Designing a nanobody against an Enterococcus SseB domain protein

The target was an SseB protein N-terminal domain-containing protein from Enterococcus, possibly represented by a single domain: MRARDLLTALTTTTQQEYQGIYLSRKETLVPFTTIAQDASGNLILFFEPNRPPLSIKELYTSLMLHKNLPLLYWDGEERQKVYGFREEDQQIIL

The starting nanobody, numbered sequentially rather than by an antibody scheme, was: EVQLVESGGGLVQAGGSLRLSCAASGFLANAIISTWYRQAPGKEREWVAAILRNGVELYADSVKGRFTISRDNSKNTVYLQMNSLKPEDTAVYYCNVDELVSWDASRDYWGQGTQVTVSS

Predicted complex (target, then binder):
Amino acid sequence: MRARDLLTALTTTTQQEYQGIYLSRKETLVPFTTIAQDASGNLILFFEPNRPPLSIKELYTSLMLHKNLPLLYWDGEERQKVYGFREEDQQIIL
Amino acid sequence: EVQLVESGGGLVQAGGSLRLSCAASGFLANAIISTWYRQAPGKEREWVAAILRNGVELYADSVKGRFTISRDNSKNTVYLQMNSLKPEDTAVYYCNVDELVSWDASRDYWGQGTQVTVSS
Repeated sequence: MRARDLLTALTTTTQQEYQGIYLSRKETLVPFTTIAQDASGNLILFFEPNRPPLSIKELYTSLMLHKNLPLLYWDGEERQKVYGFREEDQQIIL
Repeated sequence: EVQLVESGGGLVQAGGSLRLSCAASGFLANAIISTWYRQAPGKEREWVAAILRNGVELYADSVKGRFTISRDNSKNTVYLQMNSLKPEDTAVYYCNVDELVSWDASRDYWGQGTQVTVSS
């Protein structure tokens, strides 16, 4: 999935404005906190329980600016491909 | 094939206002994101403002509170209202539209640009 593909999916729904994006880890939701590009040119989403979350607009801006980059997330141990997401209570959960 | 045409640029004194228009020559109901960029002589092109398909507006810090992006889908036109203009806003302003062609494909359109010059 490219950053553009997530941006498209997040903006095609007619639902209410999303409150944030999270990683589900054993029934715990961990907030999106950082986005960065690795040395191979992948855009990587980071989720950290002890840091202030980034806003949904900060996510949108980063996805827009790097729209053609492959999109991955860090699960705490390794990079993972983004295959999709689910919605729960106006939150996006990977 | 869709063409984008910017208009509304010109010469204005600092503190003034201009409204840019980006008119599409074809149907753009599937536009994912519409973005205004600008490029001053000798500088890299930089983003200014964007409007997403769901209506969310994004602004670069340098223009936040002064510029407003909007869209009129009935006219296939995106606007940039620029208030409180400064000499550093002097640039060629470009319209960019990313349109969804199919589930897994999109097209990227650029206009030719419109010159904005802000004198002190």

The structures and binding effects described here, however plausible, were computed rather than measured.

The first variant carried L100K, in the binder's CDR3, and was predicted to bind about as well as the starting design. Leucine had packed against T8 in a target helix. Lysine kept that contact and added a salt bridge to the target's D5, while the binder's V56 lost its packing on target K57. An exposed salt bridge often repays little more than the cost of stripping water from its charges, which may explain the even result. The starting sequence remained the working design.

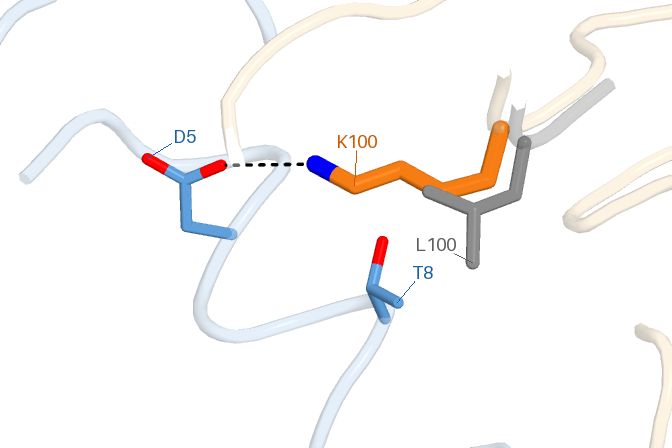
L100K beside target D5 and T8, with the old side chain in gray, the new one in orange and target residues in blue. In every panel, a dashed line is a polar contact in that particular model; the discussion ignores those that don't recur across predictions.

The replacement I32V, in CDR1, was predicted to bind better. Both side chains packed on the target's T8, but valine is shorter by one carbon, and the surrounding contacts changed. The backbone of binder E57 gained a hydrogen bond to target K57, and binder L100 moved from T8 to R4, while R53 lost its packing on target T12 and S106 its hydrogen bond to R4. The smaller branched side chain may have let the binder settle more comfortably against the helix. This variant became the working design.

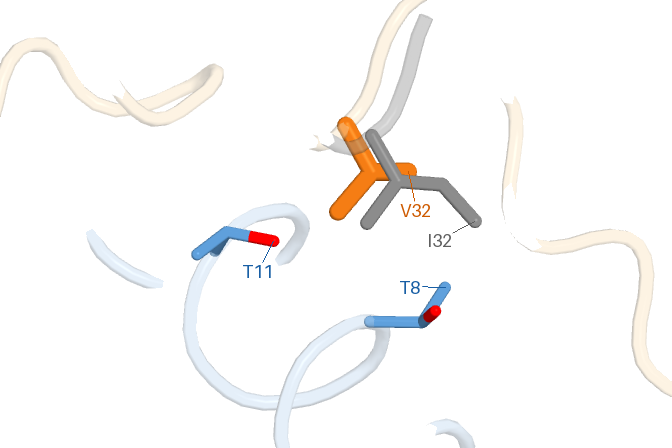
I32V with target T8 and T11.

With T35N, also in CDR1, predicted binding was essentially unchanged. Threonine had only grazed the target's M64, and asparagine did the same. Exchanging one small polar group for another at the margin of a hydrophobic contact apparently mattered little, and T35 was retained.

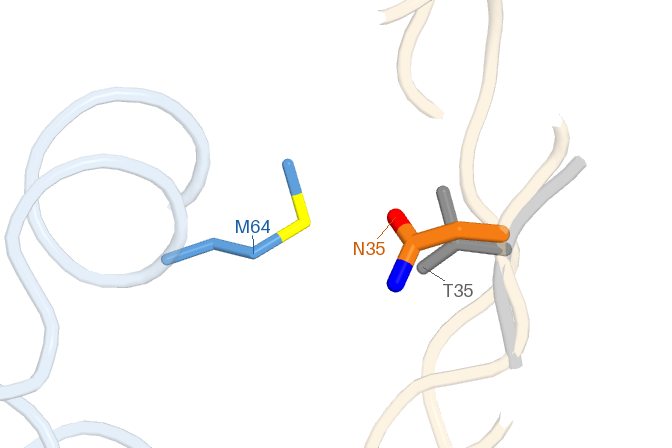
T35N next to target M64.

The CDR3 replacement D98E was predicted to bind far worse. Aspartate had formed a salt bridge with K67, in a target loop, but with glutamate the complex could not be placed with confidence, so no new contacts could be read. Since the charge was preserved, the extra methylene was the likely difficulty, suggesting that this site required an acid of a particular reach. D98 stayed.

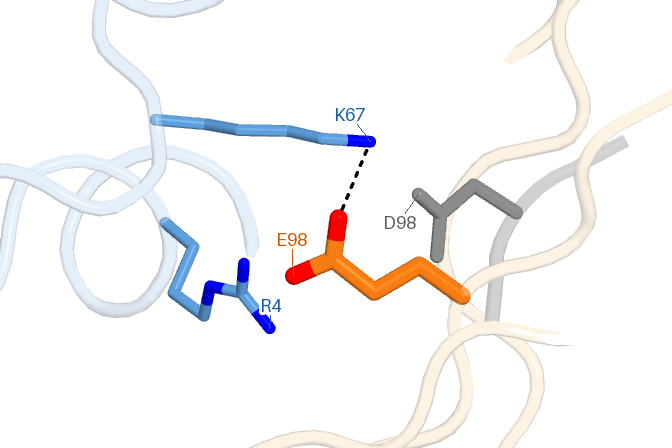
D98E with target R4 and K67.

Shortening the CDR1 residue 33 by I33V gave a variant predicted to bind worse. Isoleucine had packed on both L7 and M64 of the target, hydrophobic residues from separate helical stretches. Valine reached only M64. The binder's V32 picked up L7 and D98 gained a salt bridge to target R4, but these did not compensate. The trimming that had helped at position 32 thus seemed to remove a useful bridge one residue along, and isoleucine was kept.

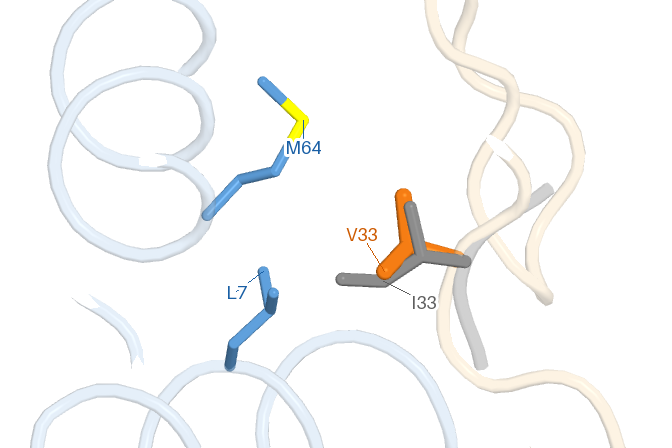
I33V with target L7 and M64.

A variant combining T35S in CDR1 with L100Y in CDR3 was predicted to bind about the same as the working design. Serine, like threonine, hardly met the target's M64. Tyrosine packed on target T8 and A9, whereas leucine had lain against R4 and L7, and the whole binder shifted. Its Y37 and N96 gained hydrogen bonds to target K67, while I33 lost M64 and gained T8. One set of contacts seemed to have been traded for another of similar worth, and neither replacement was adopted.

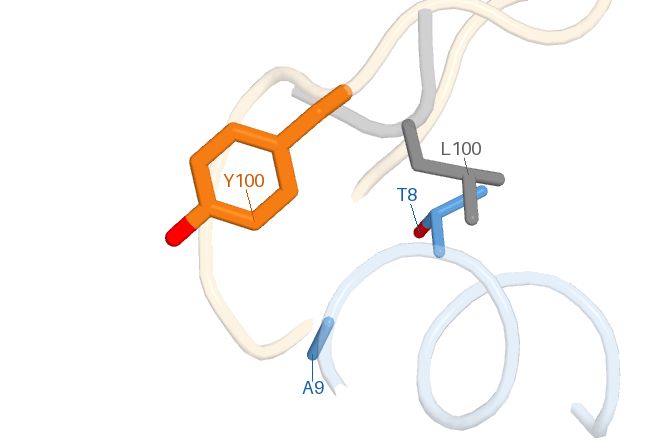
L100Y with target T8 and A9, the old binder superimposed on the new pose.

Pairing L100K with S106G, both in CDR3, led to worse predicted binding. Lysine packed on the target's T8 instead of R4 and L7, this time without a salt bridge to D5. Glycine, like the serine before it, only brushed R4. Although binder D98 gained a salt bridge to R4, A50 lost its packing on target M64, and V56 and E57 lost their contacts with target K57. The loss could not be assigned to either replacement alone, and both were set aside.

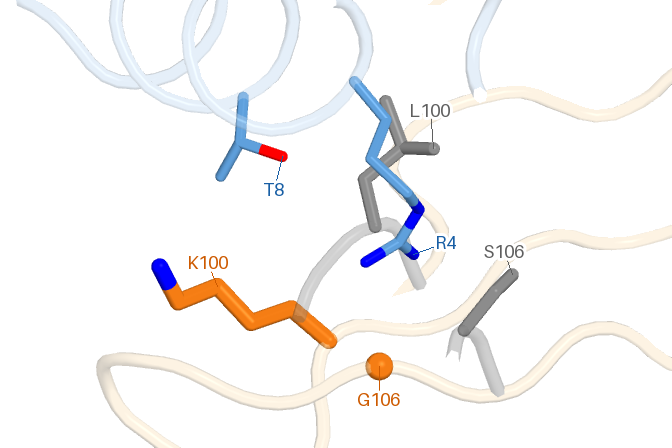
L100K and S106G with target R4 and T8, the old binder overlaid on the new pose.

The single CDR3 replacement L100E was predicted to bind worse. Glutamate gave up leucine's packing on target R4 and L7 and scarcely reached T8. Salt bridges appeared elsewhere, from binder D98 to R4 and from D108 to K67, but glutamate itself formed none. The lost nonpolar contact probably outweighed those additions, so leucine remained.

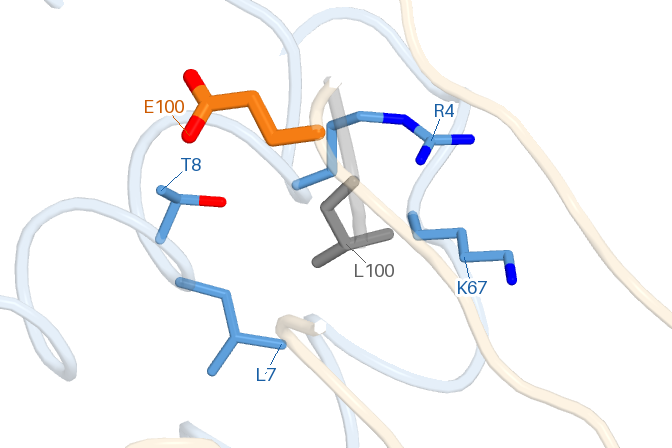
L100E among target R4, L7, T8 and K67.

Next, V101I in CDR3 made no appreciable difference to predicted binding. Valine and isoleucine both lay at the fringe of the target's R4, and the added carbon found no surface to cover. The working design kept V101.

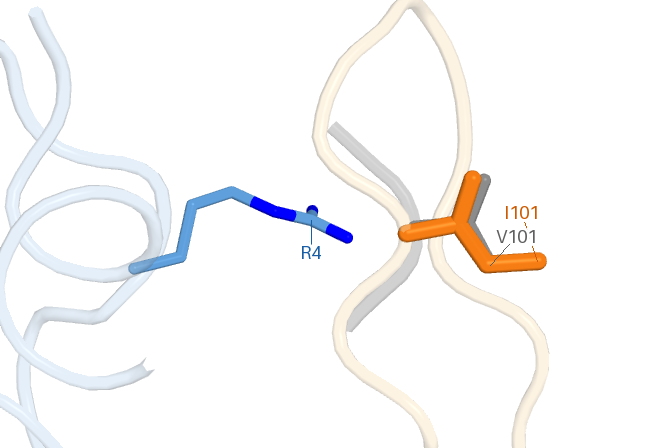
V101I near target R4.

The variant bearing V56A in CDR2 and S106G in CDR3 was predicted to bind about as well as the working design. Valine had packed on K57 and Y60 in a target helix, and alanine retained only Y60. Position 106 stayed in marginal contact with target R4. The result could have reflected two neutral changes or two opposing ones, and the pair was not carried forward.

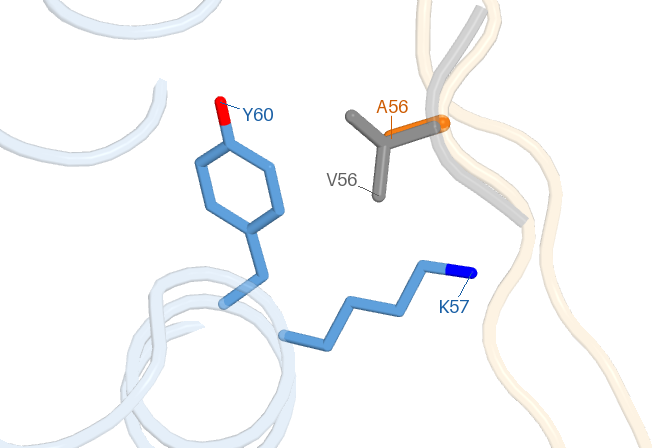
V56A with target K57 and Y60.

Introducing N54Y into CDR2 produced a variant predicted to bind worse. Asparagine had packed on the target's T11, and tyrosine extended over T11, T12 and T13, where the helix gives way to a loop. Meanwhile, binder I33 lost its contact with target L7. The ring may have propped the binder away from that hydrophobic contact in return for a less useful one on polar threonines. N54 was retained.

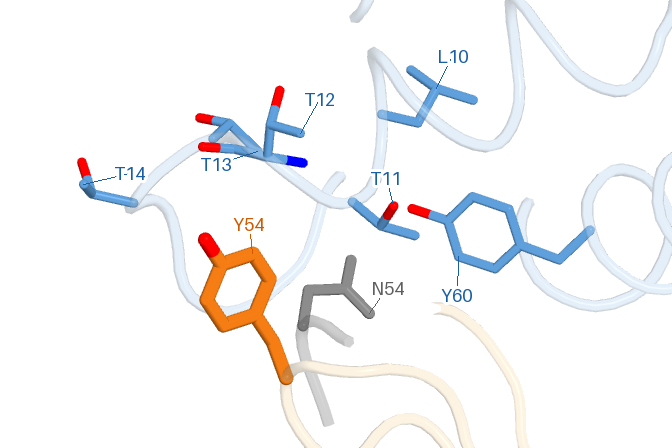
N54Y with target L10, T11, T12, T13, T14 and Y60.

L100H, in CDR3, was predicted to bind worse than the working design. Histidine packed on target T8 in place of R4 and L7. The binder's D98 and S106 gained polar contacts with R4, but I33 lost target L7, A50 lost M64, and E57 lost its backbone hydrogen bond to K57. As with glutamate, added polar contacts to R4 apparently failed to make up for lost packing, and the replacement was dropped.

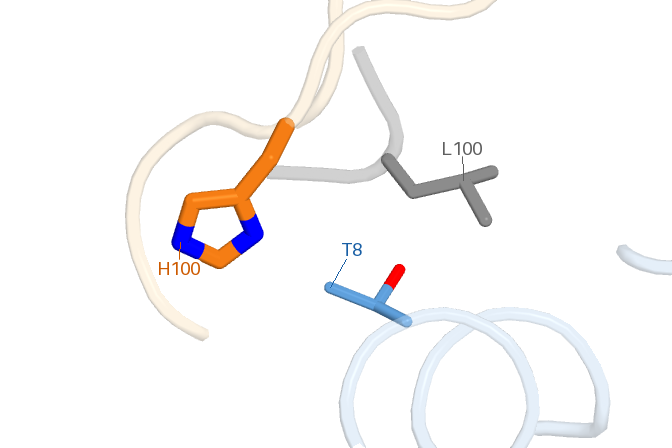
L100H with target T8, the old binder superimposed on the new pose.

Together, L52G in CDR2 and L100S in CDR3 were predicted to bind far worse. L52 had spanned the target's T11 and Y60, whereas glycine made no lasting contact. Serine lost the packing on target R4 and L7 and merely grazed T12. The binder shifted, its framework residue W47 leaving target T61 and its V56 and E57 leaving K57, despite new packing by CDR1. Removing both leucines probably took away much of the nonpolar surface that held the pose, although their separate shares were unknown. Both leucines stayed.

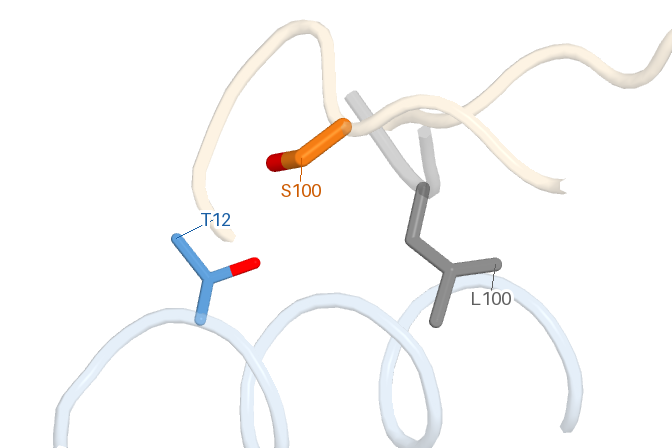
L100S with target T12, the old binder overlaid on the new pose.

Restoring isoleucine in CDR1 by V32I, along with V101I in CDR3, gave worse predicted binding. Valine 32 had packed on the target's T8, but the larger isoleucine only skimmed T8 and T11, and I101 had no consistent contact. Binder I33 lost target L7, and A50 lost M64. Because V101I alone had been neutral, position 32 was the likelier cause, in agreement with the earlier gain from valine. The working design was unchanged.

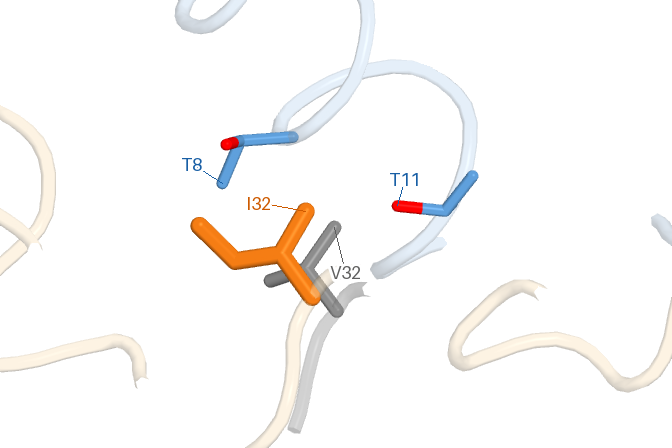
V32I with target T8 and T11.

On its own, the CDR2 replacement V56A was predicted to bind better. Alanine again kept the target's Y60 and gave up K57, and this time the nearby binder residue L58 gained packing on target M64. A smaller side chain may have allowed this part of the binder to lie closer to the helix. The comparison with the earlier pair also suggested that S106G had masked the benefit. V56A entered the working design.

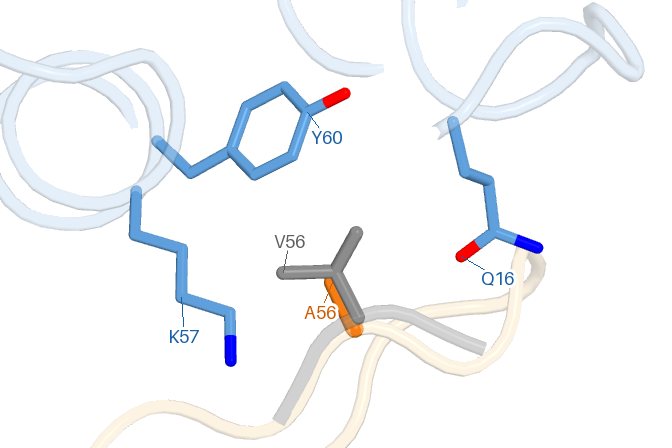
V56A with target Q16, K57 and Y60.

A variant with V32T in CDR1 and L58W in CDR2 was predicted to bind far worse. V32 had packed on target T8, and L58 had fitted against K57, Y60 and M64. No reliable pose emerged for the new side chains. Tryptophan may have been too bulky for leucine's place, or threonine's hydroxyl may have suited a packed position poorly. The variant could not distinguish these explanations, and neither replacement was kept.

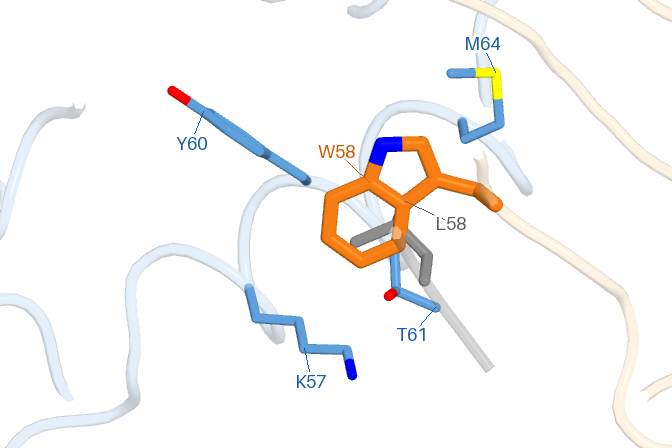
L58W with target K57, Y60, T61 and M64.

For D104G, in CDR3, the prediction was much worse binding. Aspartate had been only in slight contact with the target's R4, and glycine was equally peripheral to D5, so the direct contacts did not explain the size of the effect. Elsewhere, binder I33 lost target M64, L100 lost R4, and E57 lost its hydrogen bond to K57. Glycine may have loosened the loop, or removed a charge that complemented the arginine at a distance. D104 remained.

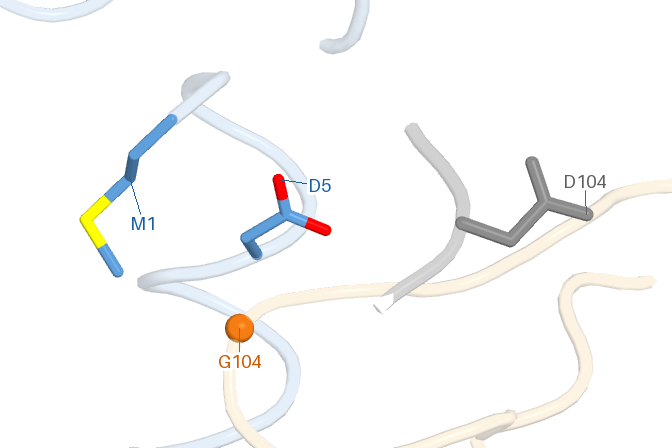
D104G with target M1 and D5, the old binder superimposed on the new pose.

The combination of N96G and S106Y, both in CDR3, was predicted to bind better. Position 96 had no persistent target contact before or after. At position 106, where serine had hardly reached target R4, tyrosine packed on that residue and hydrogen-bonded to its backbone, as well as to D5 and T8. Binder I33 gained packing on R4, L52 gained target L7, and D108 formed a salt bridge with R4, while L100 lost its packing there. A ring ending in a hydroxyl suits a surface that combines arginine's long side chain with polar groups. Tyrosine therefore offered the more visible explanation, but neither replacement was tested alone, and glycine could have altered the loop's shape. Both were adopted.

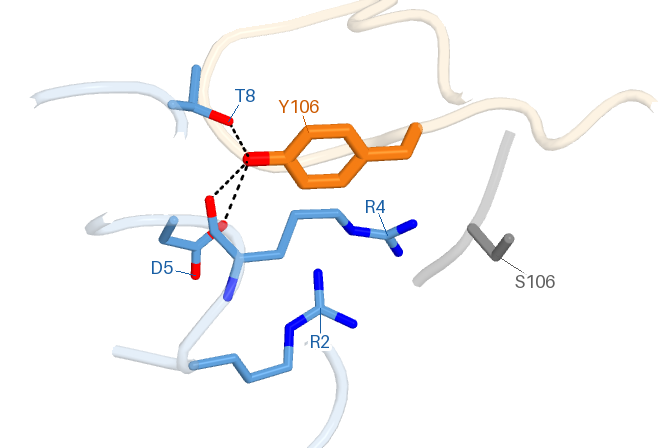
S106Y with target R2, R4, D5 and T8.

This last working design was the best overall. It carried I32V, V56A, N96G and S106Y, had a confidently modelled interface, and was predicted to bind far better than the starting nanobody.

Its sequence was: EVQLVESGGGLVQAGGSLRLSCAASGFLANAVISTWYRQAPGKEREWVAAILRNGAELYADSVKGRFTISRDNSKNTVYLQMNSLKPEDTAVYYCGVDELVSWDAYRDYWGQGTQVTVSS

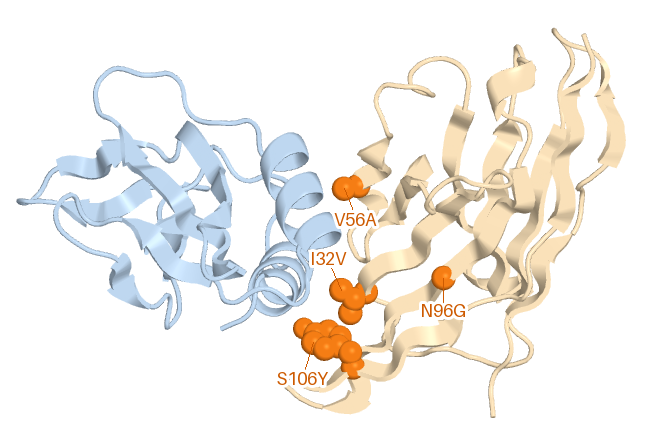
The final complex, with the target in pale blue, the binder in pale orange and side chains that differ from the start as orange spheres.

For this target, the predictions favored closely fitted nonpolar side chains across the helical surface formed by its L7, T8, T11, Y60, T61, M64 and L65. In the binder, isoleucine at 33 and leucine at 52 bridged the two helical stretches, while W47, A50 and L58 lay against the one bearing M64. Smaller residues were preferred beside them, valine at 32 and alanine at 56. Polar contacts bordered this patch: binder D98 and D108 paired with target R4 and K67, Y106 (introduced with G96) engaged R4, D5 and T8, R53 and N54 hydrogen-bonded to T12 and Y60, and the backbone of E57 met K57.

The predictions argued against lengthening D98, shortening I33, placing tyrosine at 54, or replacing D104 with glycine despite its slight contact. No replacement improved on leucine at 100, where glutamate and histidine were unfavorable, and the pairs L52G with L100S and V32T with L58W were strongly disfavored. Modest changes at 35 and 101 made little difference. Added salt bridges or a broader contact generally brought no predicted gain when they came at the expense of the packing on the target's L7 and M64.